# Reading a nanobody interface with a RelE/ParE family toxin

The target is a type II toxin-antitoxin system RelE/ParE family toxin from Verrucomicrobiota, possibly a single domain of it.

Target sequence: MFTMHSARKEQRELVRQLVYTVITRDMSTFNPDRFKSWIKETDARFRKVSLMLRFEIRDRVVYFRVKEIRSGRVVYEFETSTRVPFDDRDVIMSVEEGTPSLR

Starting nanobody (VHH), numbered sequentially rather than by an antibody scheme: QVQLVESGGGSVQAGGSLRLSCAASGTPVSKRAMGWFRQAPGKEREGVAALIGEIGLEYYADSVKGRFTVSLDNAKNTVYLQMNSLKPEDTALYYCAATDFSSAFLSRPKSYKYWGQGTQVTVSA

The two are predicted to dock like this:
């Protein structure tokens, strides 16, 4: 179970780097297939620190949630400053595709 | 109890600079997501900048990128908004806000639980 209060300095820095990678990514460079691949790969990196990445797209803005795997508790939520050139319907993913969309 | 008090607003000519401060009490600013929002008359409140203090990340609305900088001072438990190259369209009542946890939705003011009273910024042509 991850919390920033209990995390060692090294684990906090890894989480910081992962979040920074997501929040600074230029979303305008994606198409739906590249976005799905990037999400899947990035979520795998979060899972190595017992976190998972979830997203929703509204008005072409991507809203991310970082959750604890075991509890589902939301640890971070943030949005991107750049927009994808597609909407949520173009990137529907199932649990079987490795990046579950959860609320 | 968490309390946020903004200061540093005022009137300035276009091209000028202002620095807003948000002094927090009841919580270390480094443990929450902090946001700056603004509201012009007749418009909806909009996100300007956010800072996730625990991990030292900052991000900005497109309209202010390159001109505004958010930062924090842990010793004073204060968050700042440095506003450079100000334009008349930056005229608004500016609010500091904090989430209950690490949430920092720039476009979602409803995600912020605590709010200051606001400080007015007026930019004349």
């Amino acid at each position: 179970m991850f919390t920033m209060h209990s995390a060692r300095k090294e684990q906090r820095e890894l989480v910081r780097q992962l979040v920074y990678t997501v929040i600074t990514r230029d979303m305008s460079t994606f198409n739906p297939d590249r976005f799905k691949s990037w999400i899947k790969e990035t979520d795998a990196r979060f899972r190595k620190v017992s976190l998972m990445l979830r997203f929703e797209i509204r008005d072409r803005v991507v809203y991310f949630r970082v959750k604890e795997i075991r509890s589902g508790r939301v640890v971070y939520e943030f949005e991107t400053s750049t927009r994808v050139p597609f909407d949520d319907r173009d990137v529907i993913m199932s649990v079987e595709e490795g990046t579950p969309s959860l609320r | 109890q968490v309390q946020l008090v903004e200061s540093g607003g005022g009137s300035v000519q276009a091209g000028g600079s202002l620095r807003l401060s948000c002094a927090a009490s009841g919580t270390p600013v480094s443990k929450r997501a902090m946001g700056w929002f603004r509201q012009a008359p007749g418009k909806e409140r909009e996100g300007v900048a956010a800072l996730i203090g625990e991990i030292g990340l900052e991000y900005y609305a497109d309209s202010v990128k390159g001109r505004f900088t958010v930062s924090l001072d842990n010793a004073k438990n204060t968050v700042y908004l440095q506003m450079n190259s100000l334009k008349p369209e930056d005229t608004a009542l500016y609010y500091c806000a904090a989430t209950d946890f690490s949430s920092a939705f720039l476009s979602r003011p409803k995600s912020y639980k605590y709010w200051g009273q606001g400080t007015q910024v007026t930019v004349s042509a």

The site spans a helical face of the target (R16 to T24), strands (Y63 to R65, V75 to E79) and a loop (T80, S81, R83). All structures and outcomes here come from computer prediction, not measurement. The starting nanobody has no reliable pose. Replacements are always in the nanobody, and each mutant is made from and compared with the best design so far.

## Mutant 1

Problem: What does F101S/L106W, in CDR3, do?

Solution: Predicted binding is essentially unchanged. Neither version docks convincingly, so there are no contacts to compare, and the starting design stays.

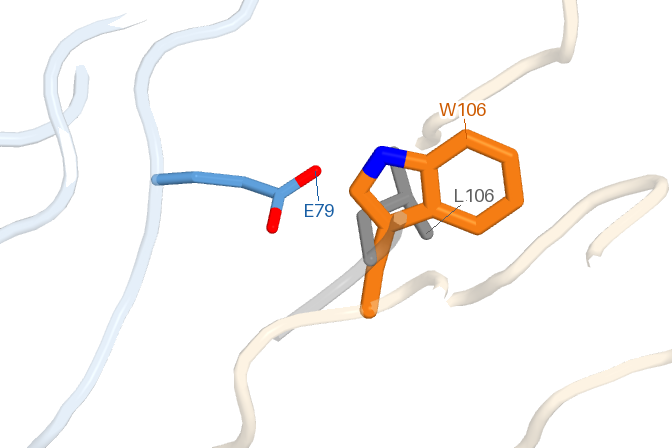
L106W near target E79, with the old side chain gray, the new one orange and target residues blue. Here and below, any dashes link polar atoms that lie close in one sampled model; only those that persist from model to model count as bonds in the text.

## Mutant 2

Problem: How does I55F/S107R, in CDR2 and CDR3, fare?

Solution: It ranks higher, and a pose emerges. F55 rests against target R16, V19 and I23, a largely greasy surface suited to an aromatic ring. R107 packs on target V61, forms a salt bridge and backbone hydrogen bond with E79, and hydrogen-bonds to the T80 backbone. Either replacement could be responsible, and both carry forward.

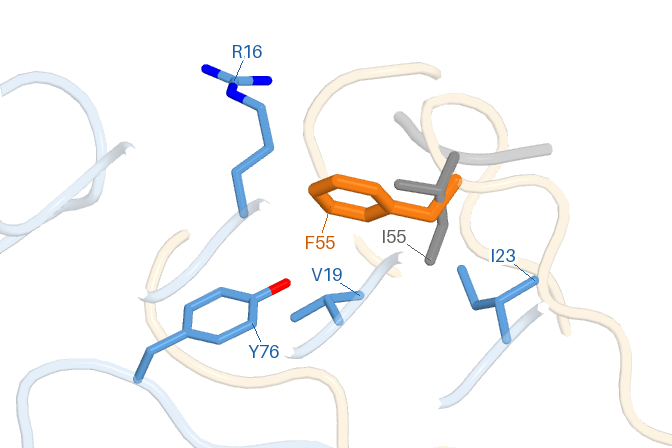
I55F beside target R16, V19, I23 and Y76.

## Mutant 3

Problem: What follows from A104T/R107S in CDR3?

Solution: The mutant ranks lower and loses its reliable pose. A104 pairs backbone to backbone with target E77 and touches F78, where branched threonine may fit poorly. Serine also cannot form R107's salt bridge, so the cause is unresolved.

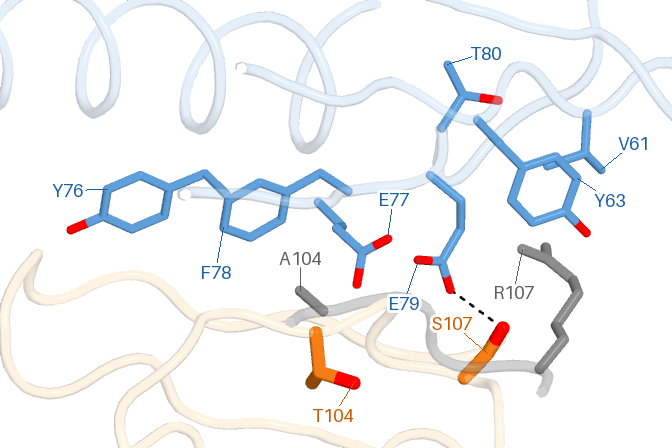
A104T/R107S near target E77, F78 and E79.

## Mutant 4

Problem: How does CDR3 respond to S103V/R108M?

Solution: The modelled interface deteriorates, leaving no dependable pose. Valine lacks the hydroxyl with which S103 can hydrogen-bond to target E77. Methionine removes R108's possible repulsion from target R58 and R65, but also its salt bridge with target E56.

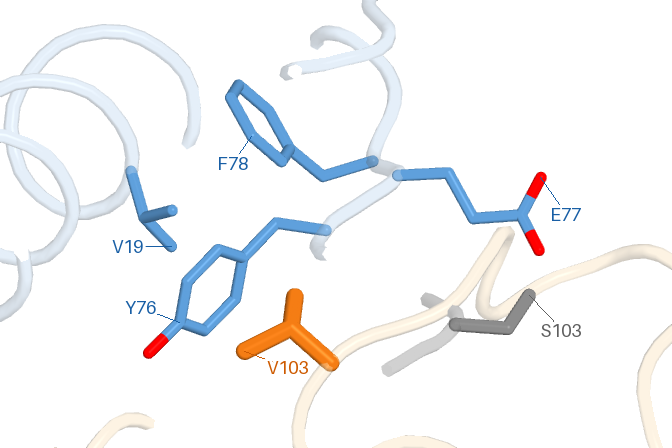
S103V beside target Y76, E77 and F78.

## Mutant 5

Problem: What is the effect of S103G/F105W in CDR3?

Solution: The pair is predicted to be damaging, and docking becomes uncertain. F105 lies against target Y63, F64, R65, E77 and F78, a space that may be too tight for tryptophan. Glycine also removes the S103 hydroxyl and may loosen the loop.

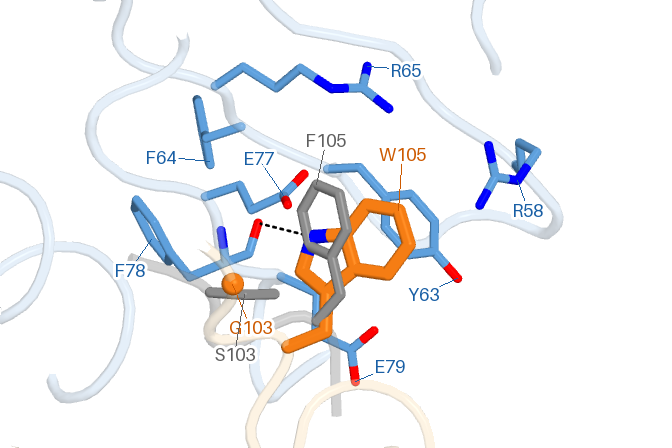
S103G/F105W near target Y63, R65, E77 and F78.

## Mutant 6

Problem: Where does F55G/R107P, in CDR2 and CDR3, rank?

Solution: It ranks far lower, with no trustworthy pose. Glycine strips away the ring that covers the target helix. Proline has neither a positive charge nor a backbone NH to offer target E79. Both plausibly contribute.

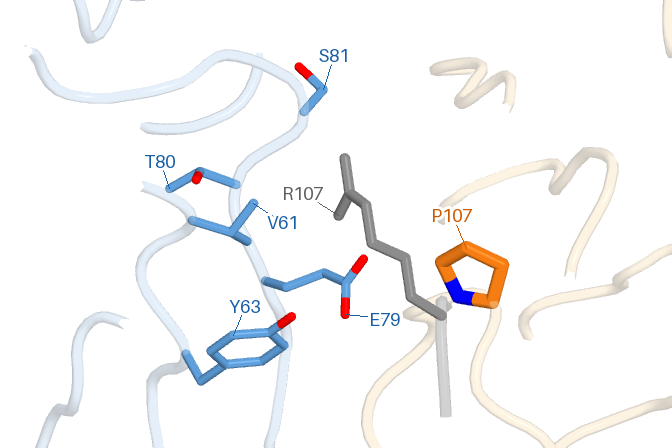
R107P near target E79, T80 and S81.

## Mutant 7

Problem: What happens with D100G/S103Y in CDR3?

Solution: Predicted binding is reduced, and the pose is no longer clear. D100 makes no lasting target contact, though it might shape the loop. Tyrosine keeps a hydroxyl at 103, but perhaps too far out to mimic serine beside target E77.

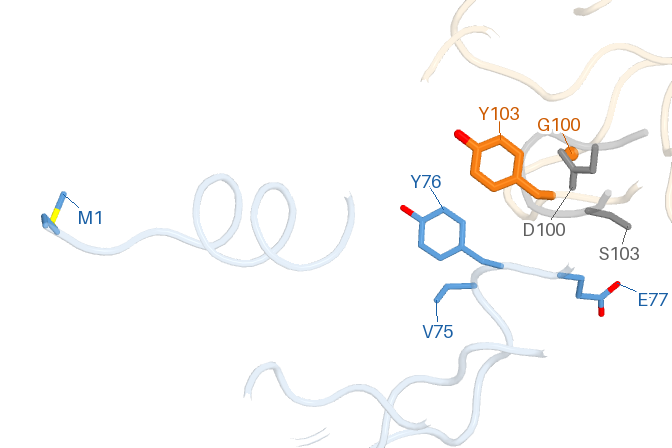
D100G/S103Y near target V75, Y76 and E77.

## Mutant 8

Problem: How does E58P/L106V, in CDR2 and CDR3, compare?

Solution: The modelled interface improves greatly, and both replacements carry forward. E58 only grazes target S81, and P58 has no stable contact. V106 keeps leucine's backbone hydrogen bond to target E79 but loses its packing there. These contacts do not explain the gain, though proline and valine may stiffen their loops usefully.

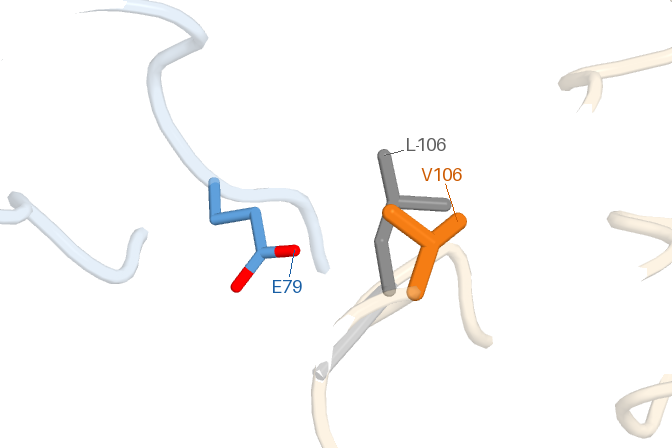
L106V beside target E79.

## Mutant 9

Problem: What does G53A/R107S/K113D, in CDR2 and CDR3, do?

Solution: It ranks much worse. S107 still hydrogen-bonds to target E79 through backbone and side chain, but arginine's salt bridge and its bonds to the target T80 and S81 backbone disappear. Positions 53 and 113 have no persistent target contact before or after, yet indirect effects there could equally explain the drop.

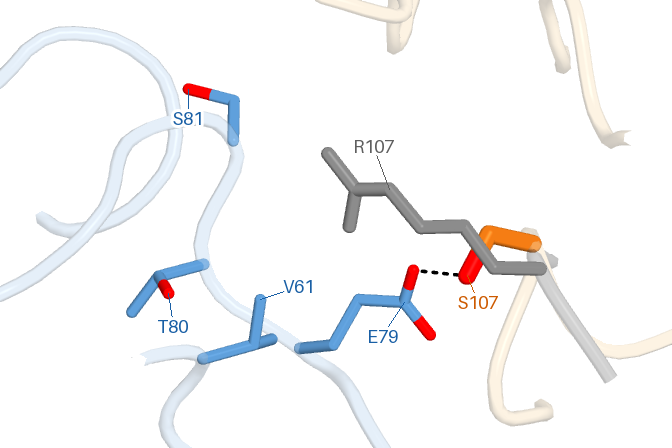
R107S near target E79, T80 and S81.

## Mutant 10

Problem: How does F55V/Y59L/F101W, in CDR2 and CDR3, fare?

Solution: Predicted binding is sharply reduced, and no pose holds. Valine is probably too short to span target R16, V19 and Y76 as F55 does. Y59 and F101 only brush target S81 and Y76, respectively, but their replacements may also matter.

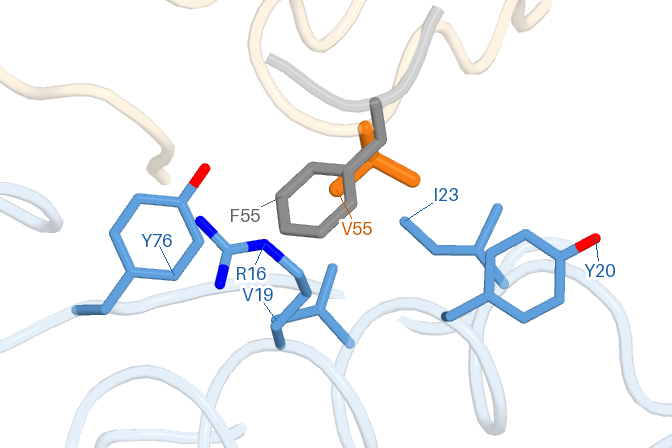
F55V facing target R16, V19 and Y76.

## Mutant 11

Problem: What follows from F101K/F105W/R107H in CDR3?

Solution: The combination is predicted to be highly damaging, leaving the pose undefined. Tryptophan again may crowd F105's site around target Y63 and F78. Histidine, mostly neutral, is unlikely to keep the salt bridge with target E79, and lysine adds charge near target Y76.

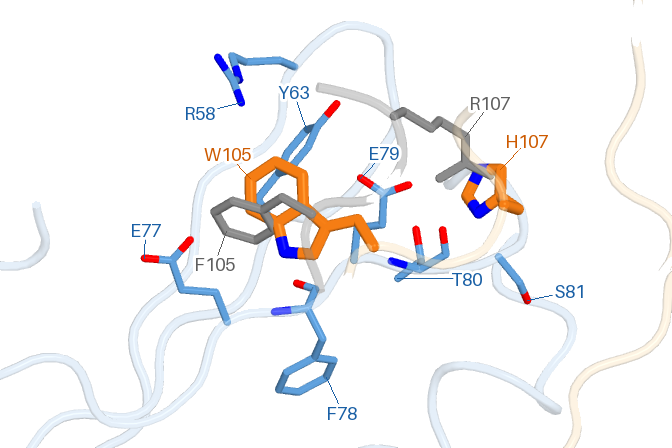
F105W/R107H near target Y63, F78 and E79.

## Mutant 12

Problem: Where does P28T/F101S/R107S, in CDR1 and CDR3, rank?

Solution: It ranks better and becomes the best design so far. Position 28 has no steady target contact either way, and S101 gives up a slight touch on target Y76. S107 trades arginine's salt bridge and loop contacts for hydrogen bonds to target E79 alone.

Elsewhere, nanobody E54 gains packing and a backbone hydrogen bond with target R16, and nanobody D62 gains a salt bridge with target R83. Nanobody S102 and S103 lose some contacts with target E77. The gain may reflect this resettling, and it shows that the model does not require arginine at 107.

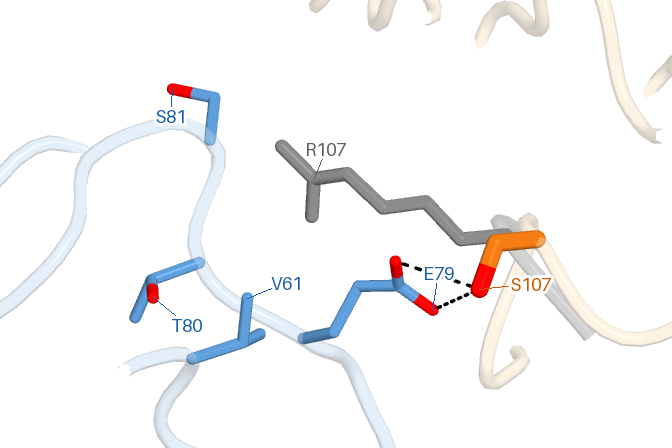
R107S near target V61, E79, T80 and S81.

## Mutant 13

Problem: What is the effect of F55I/S101F/A104V in CDR2 and CDR3?

Solution: The modelled interface deteriorates badly, and the pose dissolves. Isoleucine probably cannot match F55's coverage of target R16, V19, Y20 and Y76. Branched valine may disturb A104's backbone pairing with target E77. Earlier designs dock with F101, making that replacement a weaker suspect.

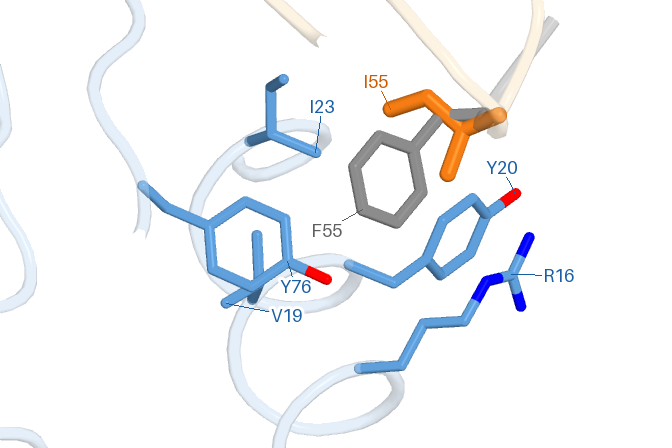
F55I facing target R16, V19, Y20 and Y76.

## Mutant 14

Problem: What happens with K31S/K113D in CDR1 and CDR3?

Solution: The mutant ranks far lower. Neither position steadily touches the target, before or after. However, nanobody E54 loses its salt bridge, packing and backbone bond with target R16, while nanobody L57 gains packing on target Y20. The lysines may support the interface indirectly, through charge or loop shape.

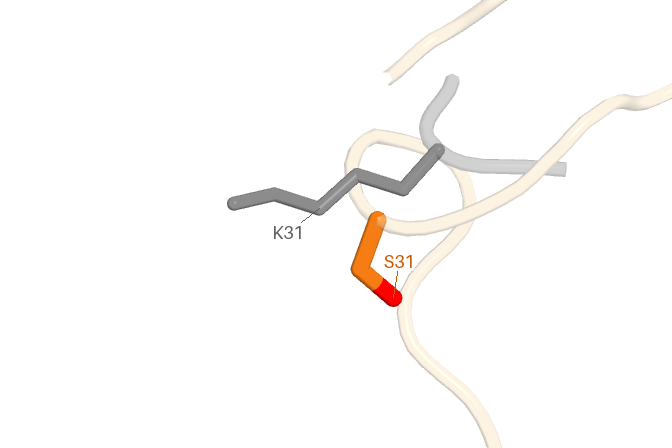
K31S, with no target residue close enough to draw.

## Mutant 15

Problem: How does K31S/G56D, in CDR1 and CDR2, compare?

Solution: Predicted binding is greatly reduced. Both positions remain without stable target contacts, but the pose shifts. Nanobody E54 leaves target R16 for a salt bridge with R12, and nanobody F55 picks up target V15. K31S is common to this mutant and the previous one, which makes it suspect, although losing glycine could also reshape CDR2.

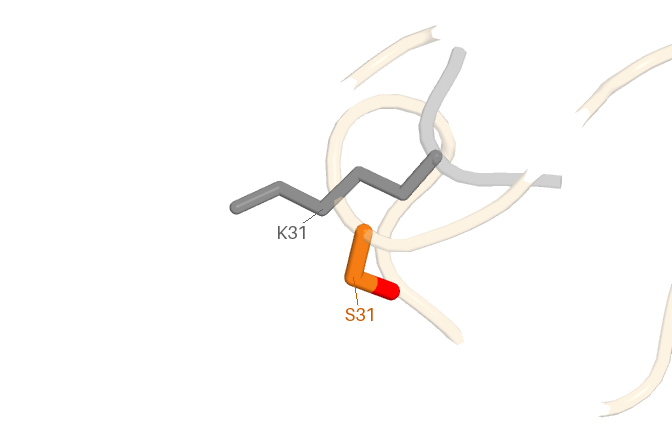
K31S, shown without target residues because none lies near enough.

## Mutant 16

Problem: What does F55Y/S107L, in CDR2 and CDR3, do?

Solution: It ranks much worse. Y55 keeps target Y20 and reaches I23 but loses R16, V19 and Y76, perhaps because its hydroxyl displaces the ring. Nanobody E54 also lets go of target R16. L107 retains the backbone bond to target E79 but cannot make serine's side-chain bond.

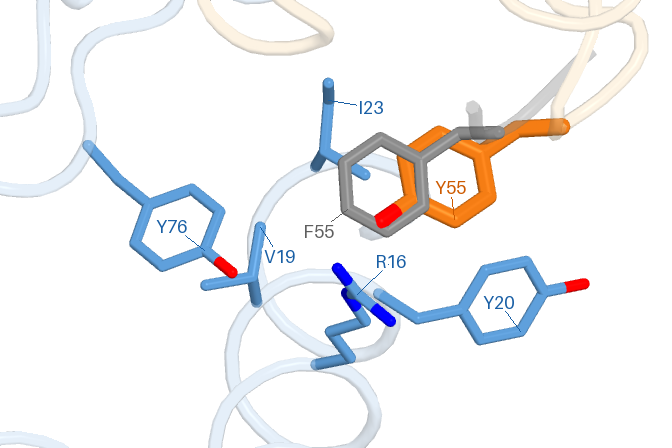
F55Y beside target R16, V19, Y20, I23 and Y76.

## The resulting design

Mutant 12 is the best overall. It carries P28T/I55F/E58P/F101S/L106V, with 107 back to the starting serine. It ranks far above the start, and its predicted interface is moderately confident.

Final sequence: QVQLVESGGGSVQAGGSLRLSCAASGTTVSKRAMGWFRQAPGKEREGVAALIGEFGLPYYADSVKGRFTVSLDNAKNTVYLQMNSLKPEDTALYYCAATDSSSAFVSRPKSYKYWGQGTQVTVSA

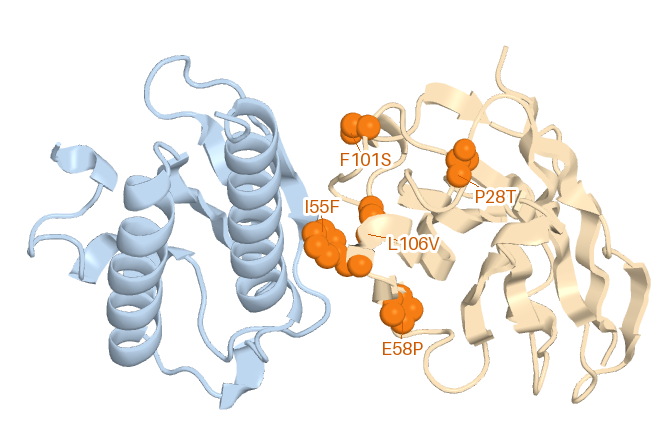
The final complex, with the target pale blue, the nanobody pale orange and side chains that differ from the start as orange spheres.

## What the target wants

Because replacements always come in groups, these preferences are inferences. On the target helix, the predictions favor phenylalanine at nanobody position 55, covering R16, V19, Y20 and neighboring Y76. Beside it, acidic E54 pairs with target R16, and hydrophobic L57 meets target I23.

Along the target's E77 to E79 strand, they favor CDR3 backbone hydrogen bonds from 104, 106 and 107, with small S103, A104 and compact V106. Phenylalanine at 105 packs around target Y63, R65 and F78. Position 107 suits a side chain that can hydrogen-bond to target E79, either serine or arginine depending on context. At the edges, nanobody Y59 meets target E79 and S81, D62 pairs with target R83, and R108 rests on target Y63. Proline at 58 accompanies a large predicted gain without steady contact.

The predictions argue against smaller or hydroxylated residues at 55, replacing S103, branching at 104, tryptophan at 105 and proline at 107. They also favor keeping K31 and K113, and avoiding changes that pull E54 away from target R16.